The target was a putative conserved secreted protein from an unclassified Synechococcus, or possibly one domain of it: MLALLASALVSLGEQDAWTNCLYNNKSIACRRQFLCTEAPCGVFKLEWIDGLSDVFTLQRPGVAKNVGFYSDSRGGEWMLRGYAGSFALKNLQNHNTIIFAMTLSQCRTSGLSDLCE

The starting binder was a nanobody of 126 residues: QVQLVESGGGSVQAGGSLRLSCAASGNILDNFAVGWFRQAPGKEREGVAALIPFVESAYYADSVKGRFTVSLDNAKNTVYLQMNSLKPEDTALYYCAAARRPRVDGILRASDYNYWGQGTQVTVSA

The two are predicted to dock like this:
Amino acid sequence: MLALLASALVSLGEQDAWTNCLYNNKSIACRRQFLCTEAPCGVFKLEWIDGLSDVFTLQRPGVAKNVGFYSDSRGGEWMLRGYAGSFALKNLQNHNTIIFAMTLSQCRTSGLSDLCE
Amino acid sequence: QVQLVESGGGSVQAGGSLRLSCAASGNILDNFAVGWFRQAPGKEREGVAALIPFVESAYYADSVKGRFTVSLDNAKNTVYLQMNSLKPEDTALYYCAAARRPRVDGILRASDYNYWGQGTQVTVSA
Repeated sequence: MLALLASALVSLGEQDAWTNCLYNNKSIACRRQFLCTEAPCGVFKLEWIDGLSDVFTLQRPGVAKNVGFYSDSRGGEWMLRGYAGSFALKNLQNHNTIIFAMTLSQCRTSGLSDLCE
Repeated sequence: QVQLVESGGGSVQAGGSLRLSCAASGNILDNFAVGWFRQAPGKEREGVAALIPFVESAYYADSVKGRFTVSLDNAKNTVYLQMNSLKPEDTALYYCAAARRPRVDGILRASDYNYWGQGTQVTVSA
């Protein structure tokens, strides 16, 4: 039995447009690409304008519905908090931070729907 | 439910300093932006500074940049606004506000804030 996904789903696997992001509170352009074929999608790539990228994989949900715990491809563990129109990541080991914007439909694709107004 | 209580307002001479406090009920600021807003008589409420506690990200209106500093004391669930080099133009009723799901690209927009304190008066004399 296939679950019917909501019509608000964005094209999975496509990259977002470049947007202003914050890495350690400094501006840098980034874009995101979900790496799944269906929502909710717990795997996304963040690509930075300088050519670097990270892949974040959801490991477990948080107690609050807007919170998830992600690993990156280098062993980092991150806490994600979803806000309206943006997500914030904090590395739990070195405390690096990332803030990136997203549309409401991209927010819903992440599976943090109680934050996606 | 979030309750916000401002304190620390008062009168000072131009060039002086004040520190405002915004104590929040509960230990829930990680899900919010906390903003400082001010309203002078006959003017619209304007954003002054904001903080996203989770990532300790601070934002300032151009008119206060370099003079005001927002900070957080997690243990006390309190946000501070340190106001230095005060000018008569800073005279206003100052409000603390919280937005449960802040928009970073409009962090100083009052209409995005859901919870408001009652305000504390700041008066700067020439």

The site lay mainly on the target's strands, where hydrophobic and aromatic residues such as Leu22, Met79, Tyr83 and Ile99 mixed with the basic Arg81 and Lys90. Neighbouring loops supplied Asn25, Asn66 and Leu115. The nanobody met this surface with its three binding loops, CDR1, CDR2 and CDR3. Residues are numbered sequentially along each chain, not by an antibody scheme. Every structure and outcome described here was computed rather than measured.

## Round 1: Asn31 and Val55

Two binder edits were made together, Asn31 to Asp in CDR1 and Val55 to Ile in CDR2. Asn31 had hydrogen-bonded to the target's Asn66 and Arg81, while Val55 lay against Thr97 and Ile99. The predicted hold on the target tightened, and this variant became the running best.

Asp31 kept the bond to Asn66 and formed a salt bridge with Arg81, and Ile55 touched the same partners as valine. Elsewhere, the binder's Glu56 paired with Lys90, and its Arg101 traded contact with Ala84 for Asn66. The added charge pairing or the fuller hydrophobic side chain could have helped, but their contributions were not separated.

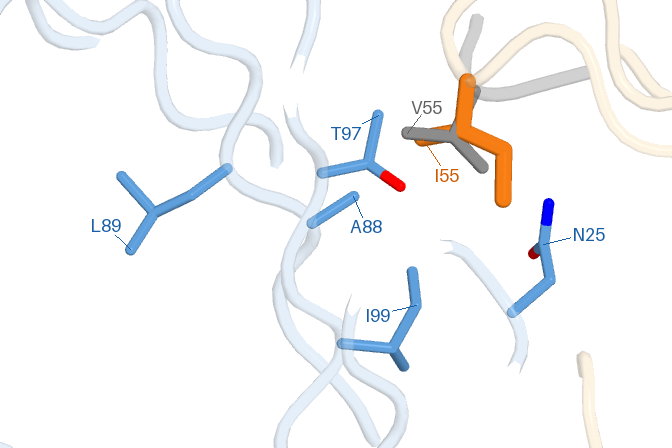
Binder Val55 to Ile near Thr97 and Ile99, with the old side chain in gray, the new one in orange and target residues in blue. Here and below, any dashes link polar atoms that lie close in one sampled model; a bond that most other predictions lack is treated as absent in the text.

## Round 2: Arg101

The binder's Arg101, in CDR3, was changed to Ala. It had rested against the target's Asn66 and Tyr83, hydrogen-bonded to Asn66 and shared a backbone hydrogen bond with Ala84. The predicted consequence for complex formation was a large loss.

The variant could not be placed reliably on the target. Alanine can still make backbone bonds, so the loss probably reflected the missing reach and packing of the long side chain.

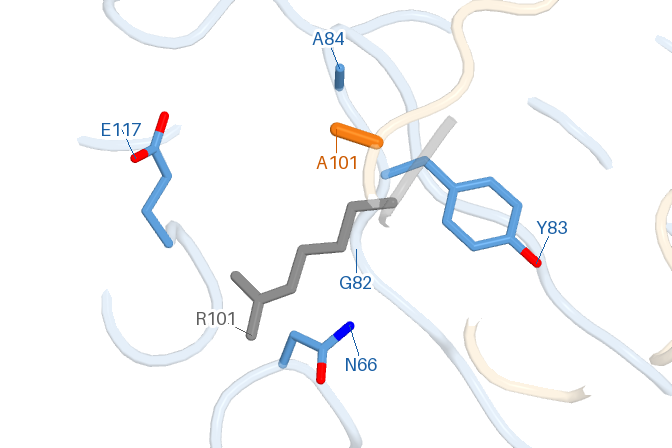
Binder Arg101 to Ala, with the target's Asn66, Tyr83 and Ala84.

## Round 3: Asp30 and Asp31

In the binder's CDR1, Asp30 was changed to Ser and Asp31 to Gly. Both had formed salt bridges with the target's Arg81. Asp30 also touched it through packing and a backbone hydrogen bond, and Asp31 bonded to Asn66. Binding was predicted to deteriorate sharply.

No dependable complex emerged. Removing both negative charges beside Arg81 was a likely cause, although glycine may also have loosened the loop.

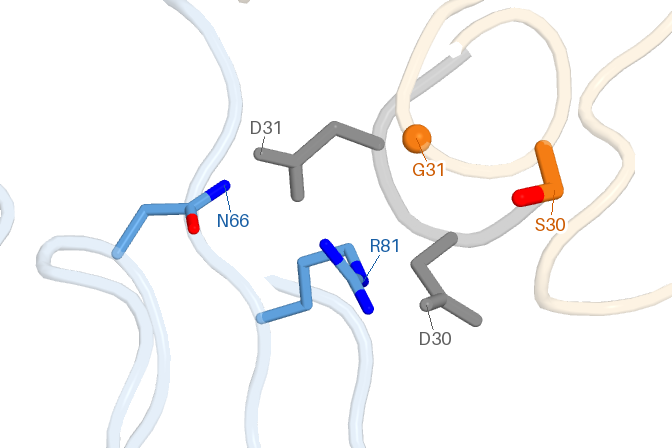
Binder Asp30 to Ser and Asp31 to Gly, with the target's Asn66 and Arg81.

## Round 4: Pro102

The binder's Pro102, in CDR3, was changed to Ile. The proline had sat against the target's Tyr83 and made a backbone hydrogen bond with Ala84. The modelled grip became firmer, and the edit joined the running best.

Ile102 kept both contacts and added a backbone hydrogen bond to Ser86. The binder shifted, gaining backbone bonds from Arg100 to Ala84 and from Asp30 to Tyr83, and Arg101 returned to Ala84. It gave up the Glu56 salt bridge, the Arg101 bond to Asn66 and the packing of Ile52 on Tyr83. Unlike proline, isoleucine has a backbone NH and no ring constraining the chain, which may have let CDR3 align better with the target.

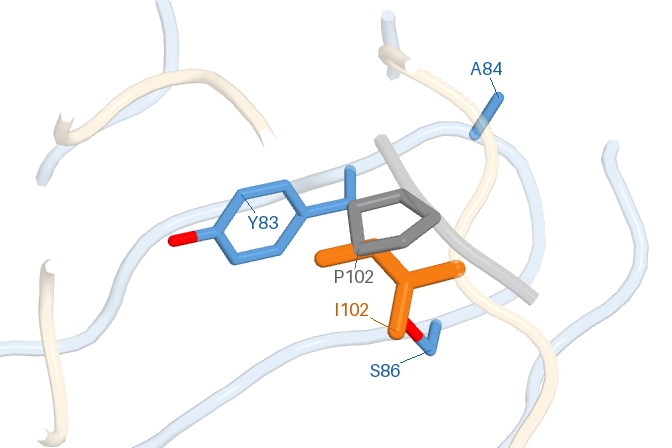
Binder Pro102 to Ile, with the target's Tyr83, Ala84 and Ser86.

## Round 5: Ile52 and Phe54

Two CDR2 edits were combined, Ile52 to Trp and Phe54 to Glu. The binder's Ile52 only grazed Tyr83 and Ile99, whereas Phe54 nestled among the target's Met79, Arg81, Ala88 and Lys90, with a backbone hydrogen bond to Lys90. Complex formation suffered a large predicted loss.

The binder's position became uncertain. Tryptophan might have crowded the interface, or glutamate might have failed to replace the ring's packing, and this round alone could not distinguish the two.

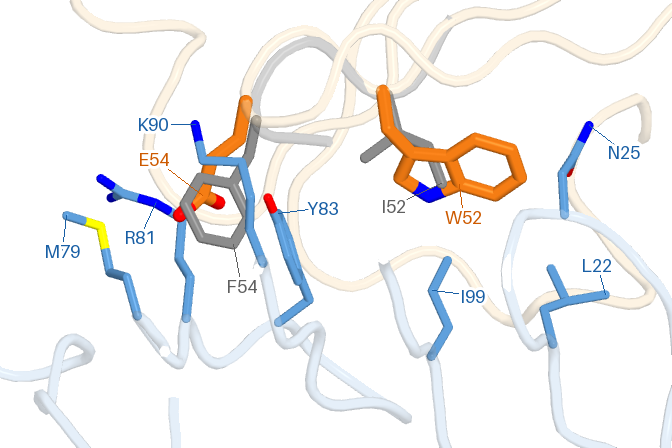
Binder Ile52 to Trp and Phe54 to Glu, with the target's Met79, Arg81, Tyr83, Lys90 and Ile99.

## Round 6: Phe54

The binder's Phe54 was changed to Leu, placing an aliphatic side chain where the ring had met Met79, Arg81, Ala88 and Lys90. For this variant, predicted binding deteriorated greatly.

There was no trustworthy bound arrangement to inspect. Hydrophobicity alone seemed insufficient, perhaps because a small, branched group could not cover the same surface as a flat ring.

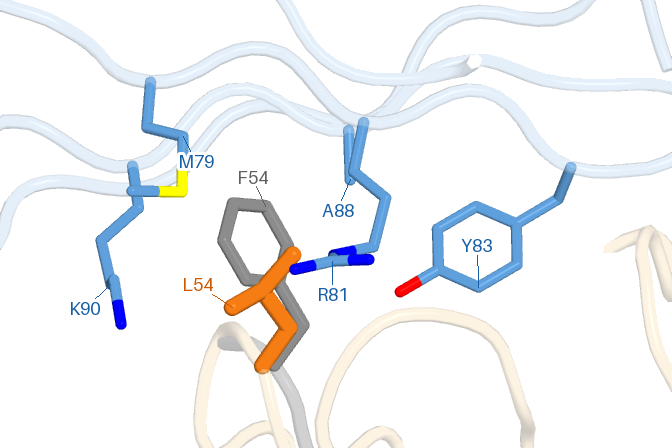
Binder Phe54 to Leu, with the target's Met79, Arg81, Ala88 and Lys90.

## Round 7: Phe54

The binder's Phe54 was changed to Glu on its own, at a spot flanked by the target's positively charged Arg81 and Lys90. The predicted hold was far looser.

The complex was again poorly defined, so this edit could account for round 5 without the tryptophan. Arginine and lysine have long hydrocarbon stems, and here they apparently served as a packing surface for which an opposite charge was no substitute.

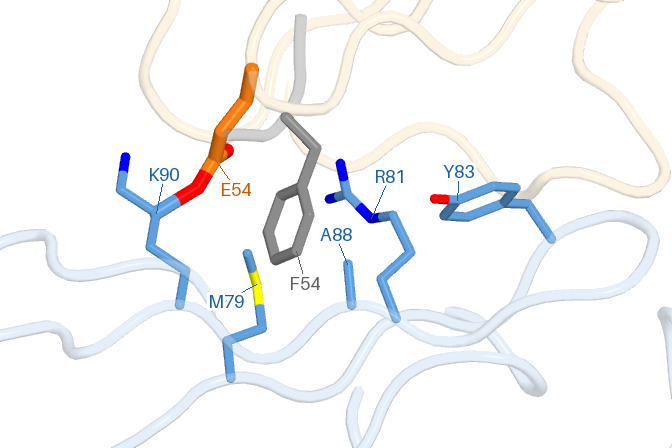
Binder Phe54 to Glu, with Arg81, Lys90 and nearby Met79 of the target.

## Round 8: Phe54 and Tyr59

Phe54 to Leu was paired with Tyr59 to Trp, also in the binder's CDR2. Away from the patch occupied by Phe54, Tyr59 had leaned on the target's Leu22 and Asn25 and hydrogen-bonded to the latter. The computed effect on complex formation was a heavy loss.

No convincing placement was found. Since Leu54 alone had done the same, the round showed only that Trp59 did not rescue it.

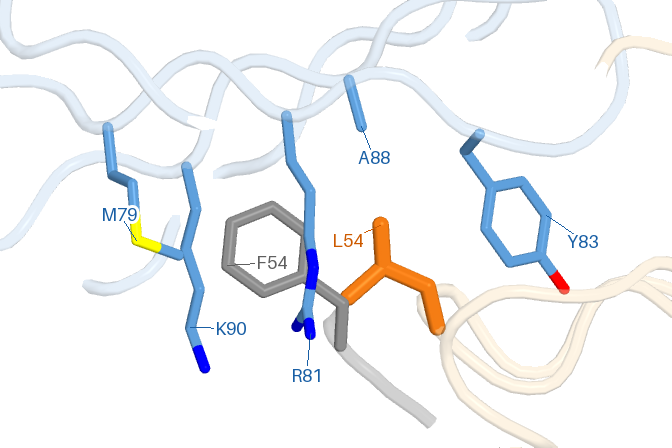
Binder Phe54 to Leu, with the target's Met79, Arg81, Tyr83 and Lys90.

## Round 9: Phe54

The binder's Phe54 was changed to Met, offering a long, flexible, nonpolar chain to the target's Met79, Arg81, Ala88 and Lys90. Binding was expected to deteriorate severely.

This variant also lacked a reliable position. Methionine can adapt to many hydrophobic sites, so the result strengthened the inference that this one favored a broad, rigid aromatic face.

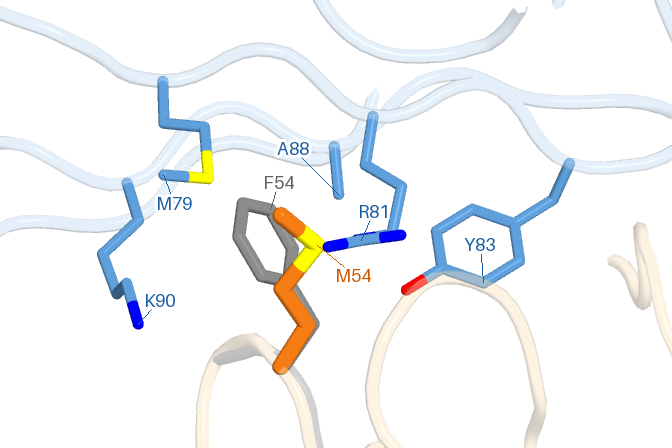
Binder Phe54 to Met, with the target's Met79, Arg81, Ala88 and Lys90.

## Round 10: Ile55 and Arg100

The binder's Ile55 was returned to Val, and Arg100 in CDR3 was changed to Leu. Ile55 had touched the target's Thr97 and Ile99, and Arg100 shared a backbone hydrogen bond with Ala84. The predicted hold was neither tighter nor looser, and the running best stood.

Val55 kept both partners, while Leu100 retained the backbone bond and reached Leu115. The binder's Tyr59 lost Asn25, and its Val104 lost Cys21. Both substitutions seemed tolerable, plausibly because the local contacts survived, though opposing effects could have cancelled.

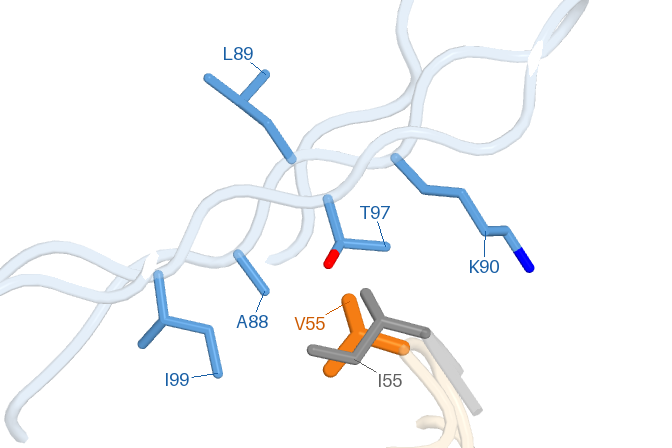
Binder Ile55 to Val, with the target's Thr97, Ile99 and Ala88.

## Round 11: Tyr59 and Ile102

The binder's Tyr59 was changed to Lys and Ile102 to Trp. Tyr59 had contacted the target's Leu22 and Asn25, while Ile102 lay on Tyr83 and made backbone bonds with Ala84 and Ser86. The prediction for complex formation was a loss.

Lys59 found no lasting partner. Trp102 spread across Tyr83, Ser86 and Ile99 and kept the Ser86 bond, but residues 100 and 102 both lost their backbone bonds to Ala84. The Asp30 salt bridge and the contact of Val104 with Asn20 also disappeared. The bulky ring may have displaced CDR3, although the lysine could have contributed.

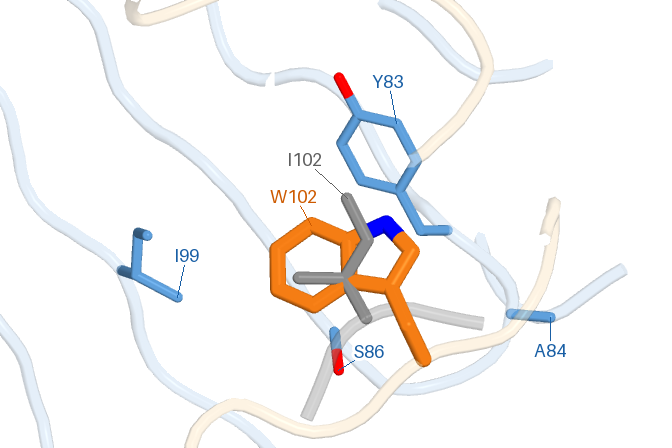
Binder Ile102 to Trp, with the target's Tyr83, Ala84, Ser86 and Ile99.

## Round 12: Tyr59

The binder's Tyr59 was changed to Ile, removing the ring and hydroxyl from beside the target's Leu22 and Asn25. Predicted binding persisted essentially unchanged, and the edit was not kept.

Ile59 made no consistent contact with the target. The tyrosine's packing and hydrogen bond therefore appeared to contribute little overall.

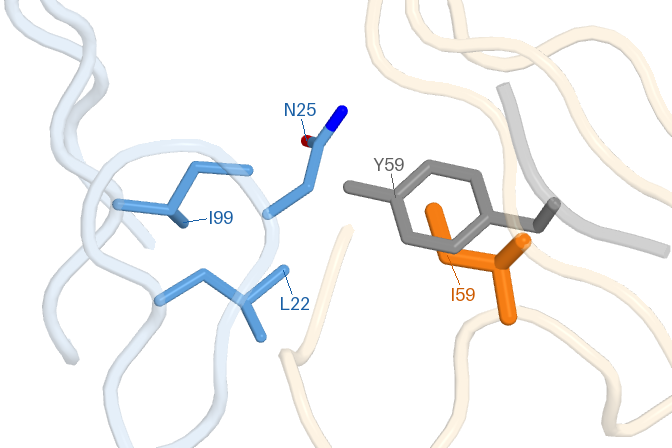
Binder Tyr59 to Ile, with the target's Leu22, Asn25 and Ile99.

## Round 13: Phe54

The binder's Phe54 was changed to Asp, putting a short acid in place of the ring between the target's Arg81 and Lys90. The modelled hold loosened drastically.

No credible complex was obtained. Like glutamate, leucine and methionine, aspartate presumably could not reproduce the aromatic packing, and its charge would be costly to bury near Met79 and Ala88.

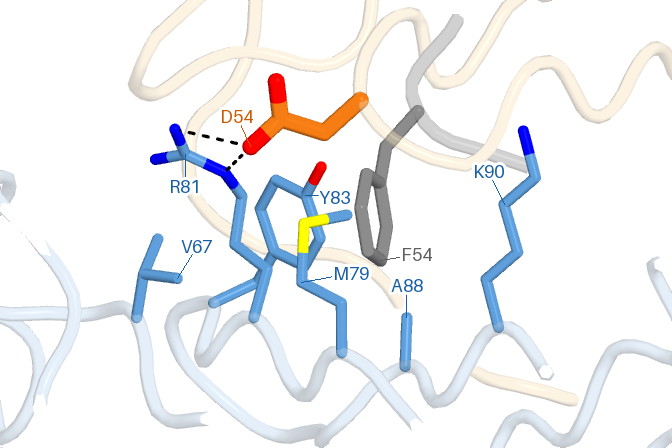
Binder Phe54 to Asp, with the target's Met79, Arg81, Ala88 and Lys90.

## Round 14: Ile55 and Tyr59

The binder's Ile55 was changed to Gly and Tyr59 to Ala. The former had covered the target's Thr97 and Ile99, and the latter Leu22 and Asn25. A large loss in complex formation was predicted.

The binder no longer adopted a well-defined position. Because the Tyr59 contacts had seemed dispensable, suspicion fell on Gly55, which removed a hydrophobic side chain and added flexibility next to Phe54. Neither edit was tested alone, however.

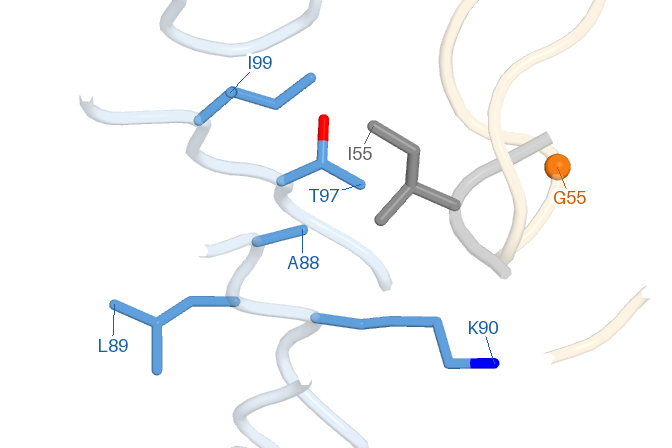
Binder Ile55 to Gly, with the target's Ala88, Thr97 and Ile99.

## Round 15: Ile55

The binder's Ile55 was changed to Tyr, presenting a larger, aromatic side chain to the target's Thr97 and Ile99. Binding was predicted to deteriorate markedly.

The variant could not be positioned with any certainty. Tyrosine was probably a poor match for a spot that had accommodated the compact, branched valine and isoleucine.

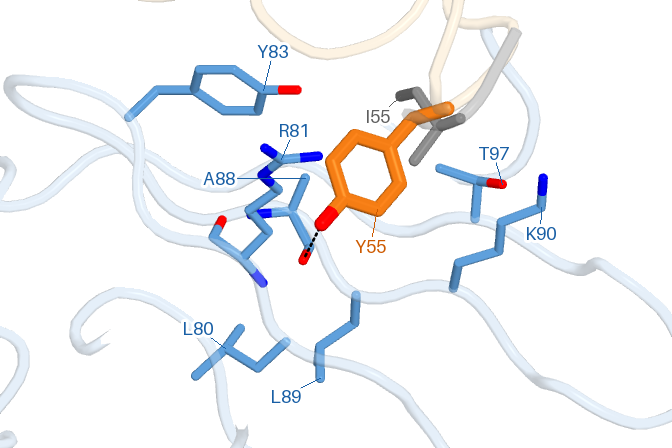
Binder Ile55 to Tyr, with the target's Ala88, Leu89, Lys90 and Thr97.

## Round 16: Tyr59

The binder's Tyr59 was changed to Glu, replacing the ring that touched the target's Leu22 and Asn25 with an acid. The predicted hold became tighter, and the edit entered the running best.

Glu59 had no persistent contact with the target, although the binder's Val104 gained one with Phe100. These contacts did not readily explain the improvement, which may have been indirect.

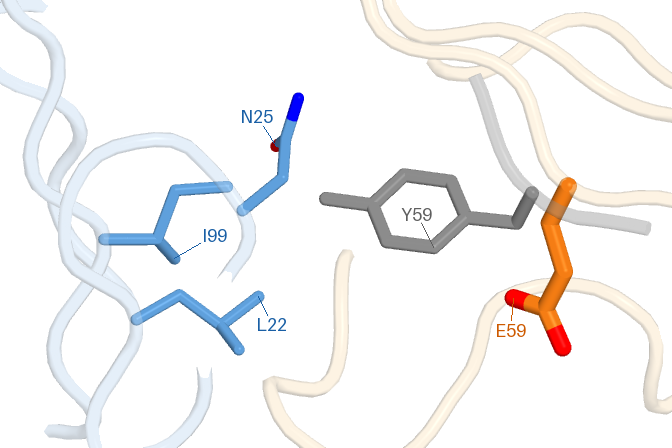
Binder Tyr59 to Glu, with the target's Leu22, Asn25 and Ile99.

## Round 17: Asp30 and Ile55

The binder's Asp30 was changed to Asn and Ile55 to Tyr. Asp30 had packed and formed a salt bridge with the target's Arg81 and made a backbone bond to Tyr83, while Ile55 rested on Thr97 and Ile99. The predicted cost to complex formation was large.

Asn30 retained only the Tyr83 bond. Tyr55 left Ile99, lay against Ala88, Leu89, Lys90 and Thr97, and hydrogen-bonded to the backbone of Arg81 and Ala88. The binder's Ile52 regained Tyr83, but Phe54 lost Ala88, suggesting that the tyrosine had intruded on its space. Tyr55 had already been unfavorable alone, so the cost of neutralizing Asp30 remained uncertain.

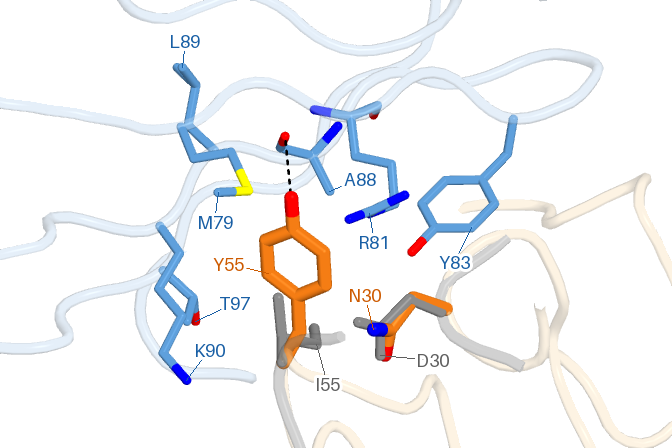
Binder Asp30 to Asn and Ile55 to Tyr, with the target's Arg81, Tyr83, Ala88, Lys90 and Thr97.

## What the predictions favored

The best design overall came from round 16 and carried Asn31 to Asp, Val55 to Ile, Tyr59 to Glu and Pro102 to Ile. It was predicted to bind far better than the starting nanobody, with a well-defined modelled interface.

Its sequence was: QVQLVESGGGSVQAGGSLRLSCAASGNILDDFAVGWFRQAPGKEREGVAALIPFIESAEYADSVKGRFTVSLDNAKNTVYLQMNSLKPEDTALYYCAAARRIRVDGILRASDYNYWGQGTQVTVSA

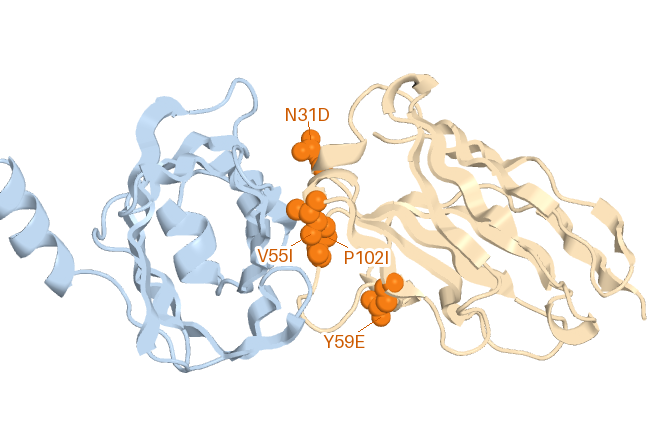
The whole final complex, with the target in pale blue, the binder in pale orange and the side chains that differ from the start as orange spheres.

The predictions most clearly favored phenylalanine at binder position 54, against the target's Met79, Arg81, Ala88 and Lys90. Beside it, they favored a compact, branched hydrophobe at 55, over Thr97 and Ile99. Aspartates at 30 and 31 suited Arg81, although neither was tested in isolation.

In CDR3, the models favored backbone hydrogen bonds to Ala84 and Ser86, with isoleucine at 102 resting on Tyr83. They also favored arginine at 101, which in the final design touched Ala84 and formed a salt bridge with Glu117. The binder's Val104, never edited, covered the target's residues 20 to 22 and 99 to 101. Position 100 appeared more permissive, and position 59 needed no direct contact, with glutamate the best residue tried there.

The predictions argued against aliphatic or acidic replacements for Phe54, tyrosine at 55 and alanine at 101. On the weaker evidence of paired edits, they also discouraged glycine at 55, tryptophan at 102 and stripping both acids from CDR1.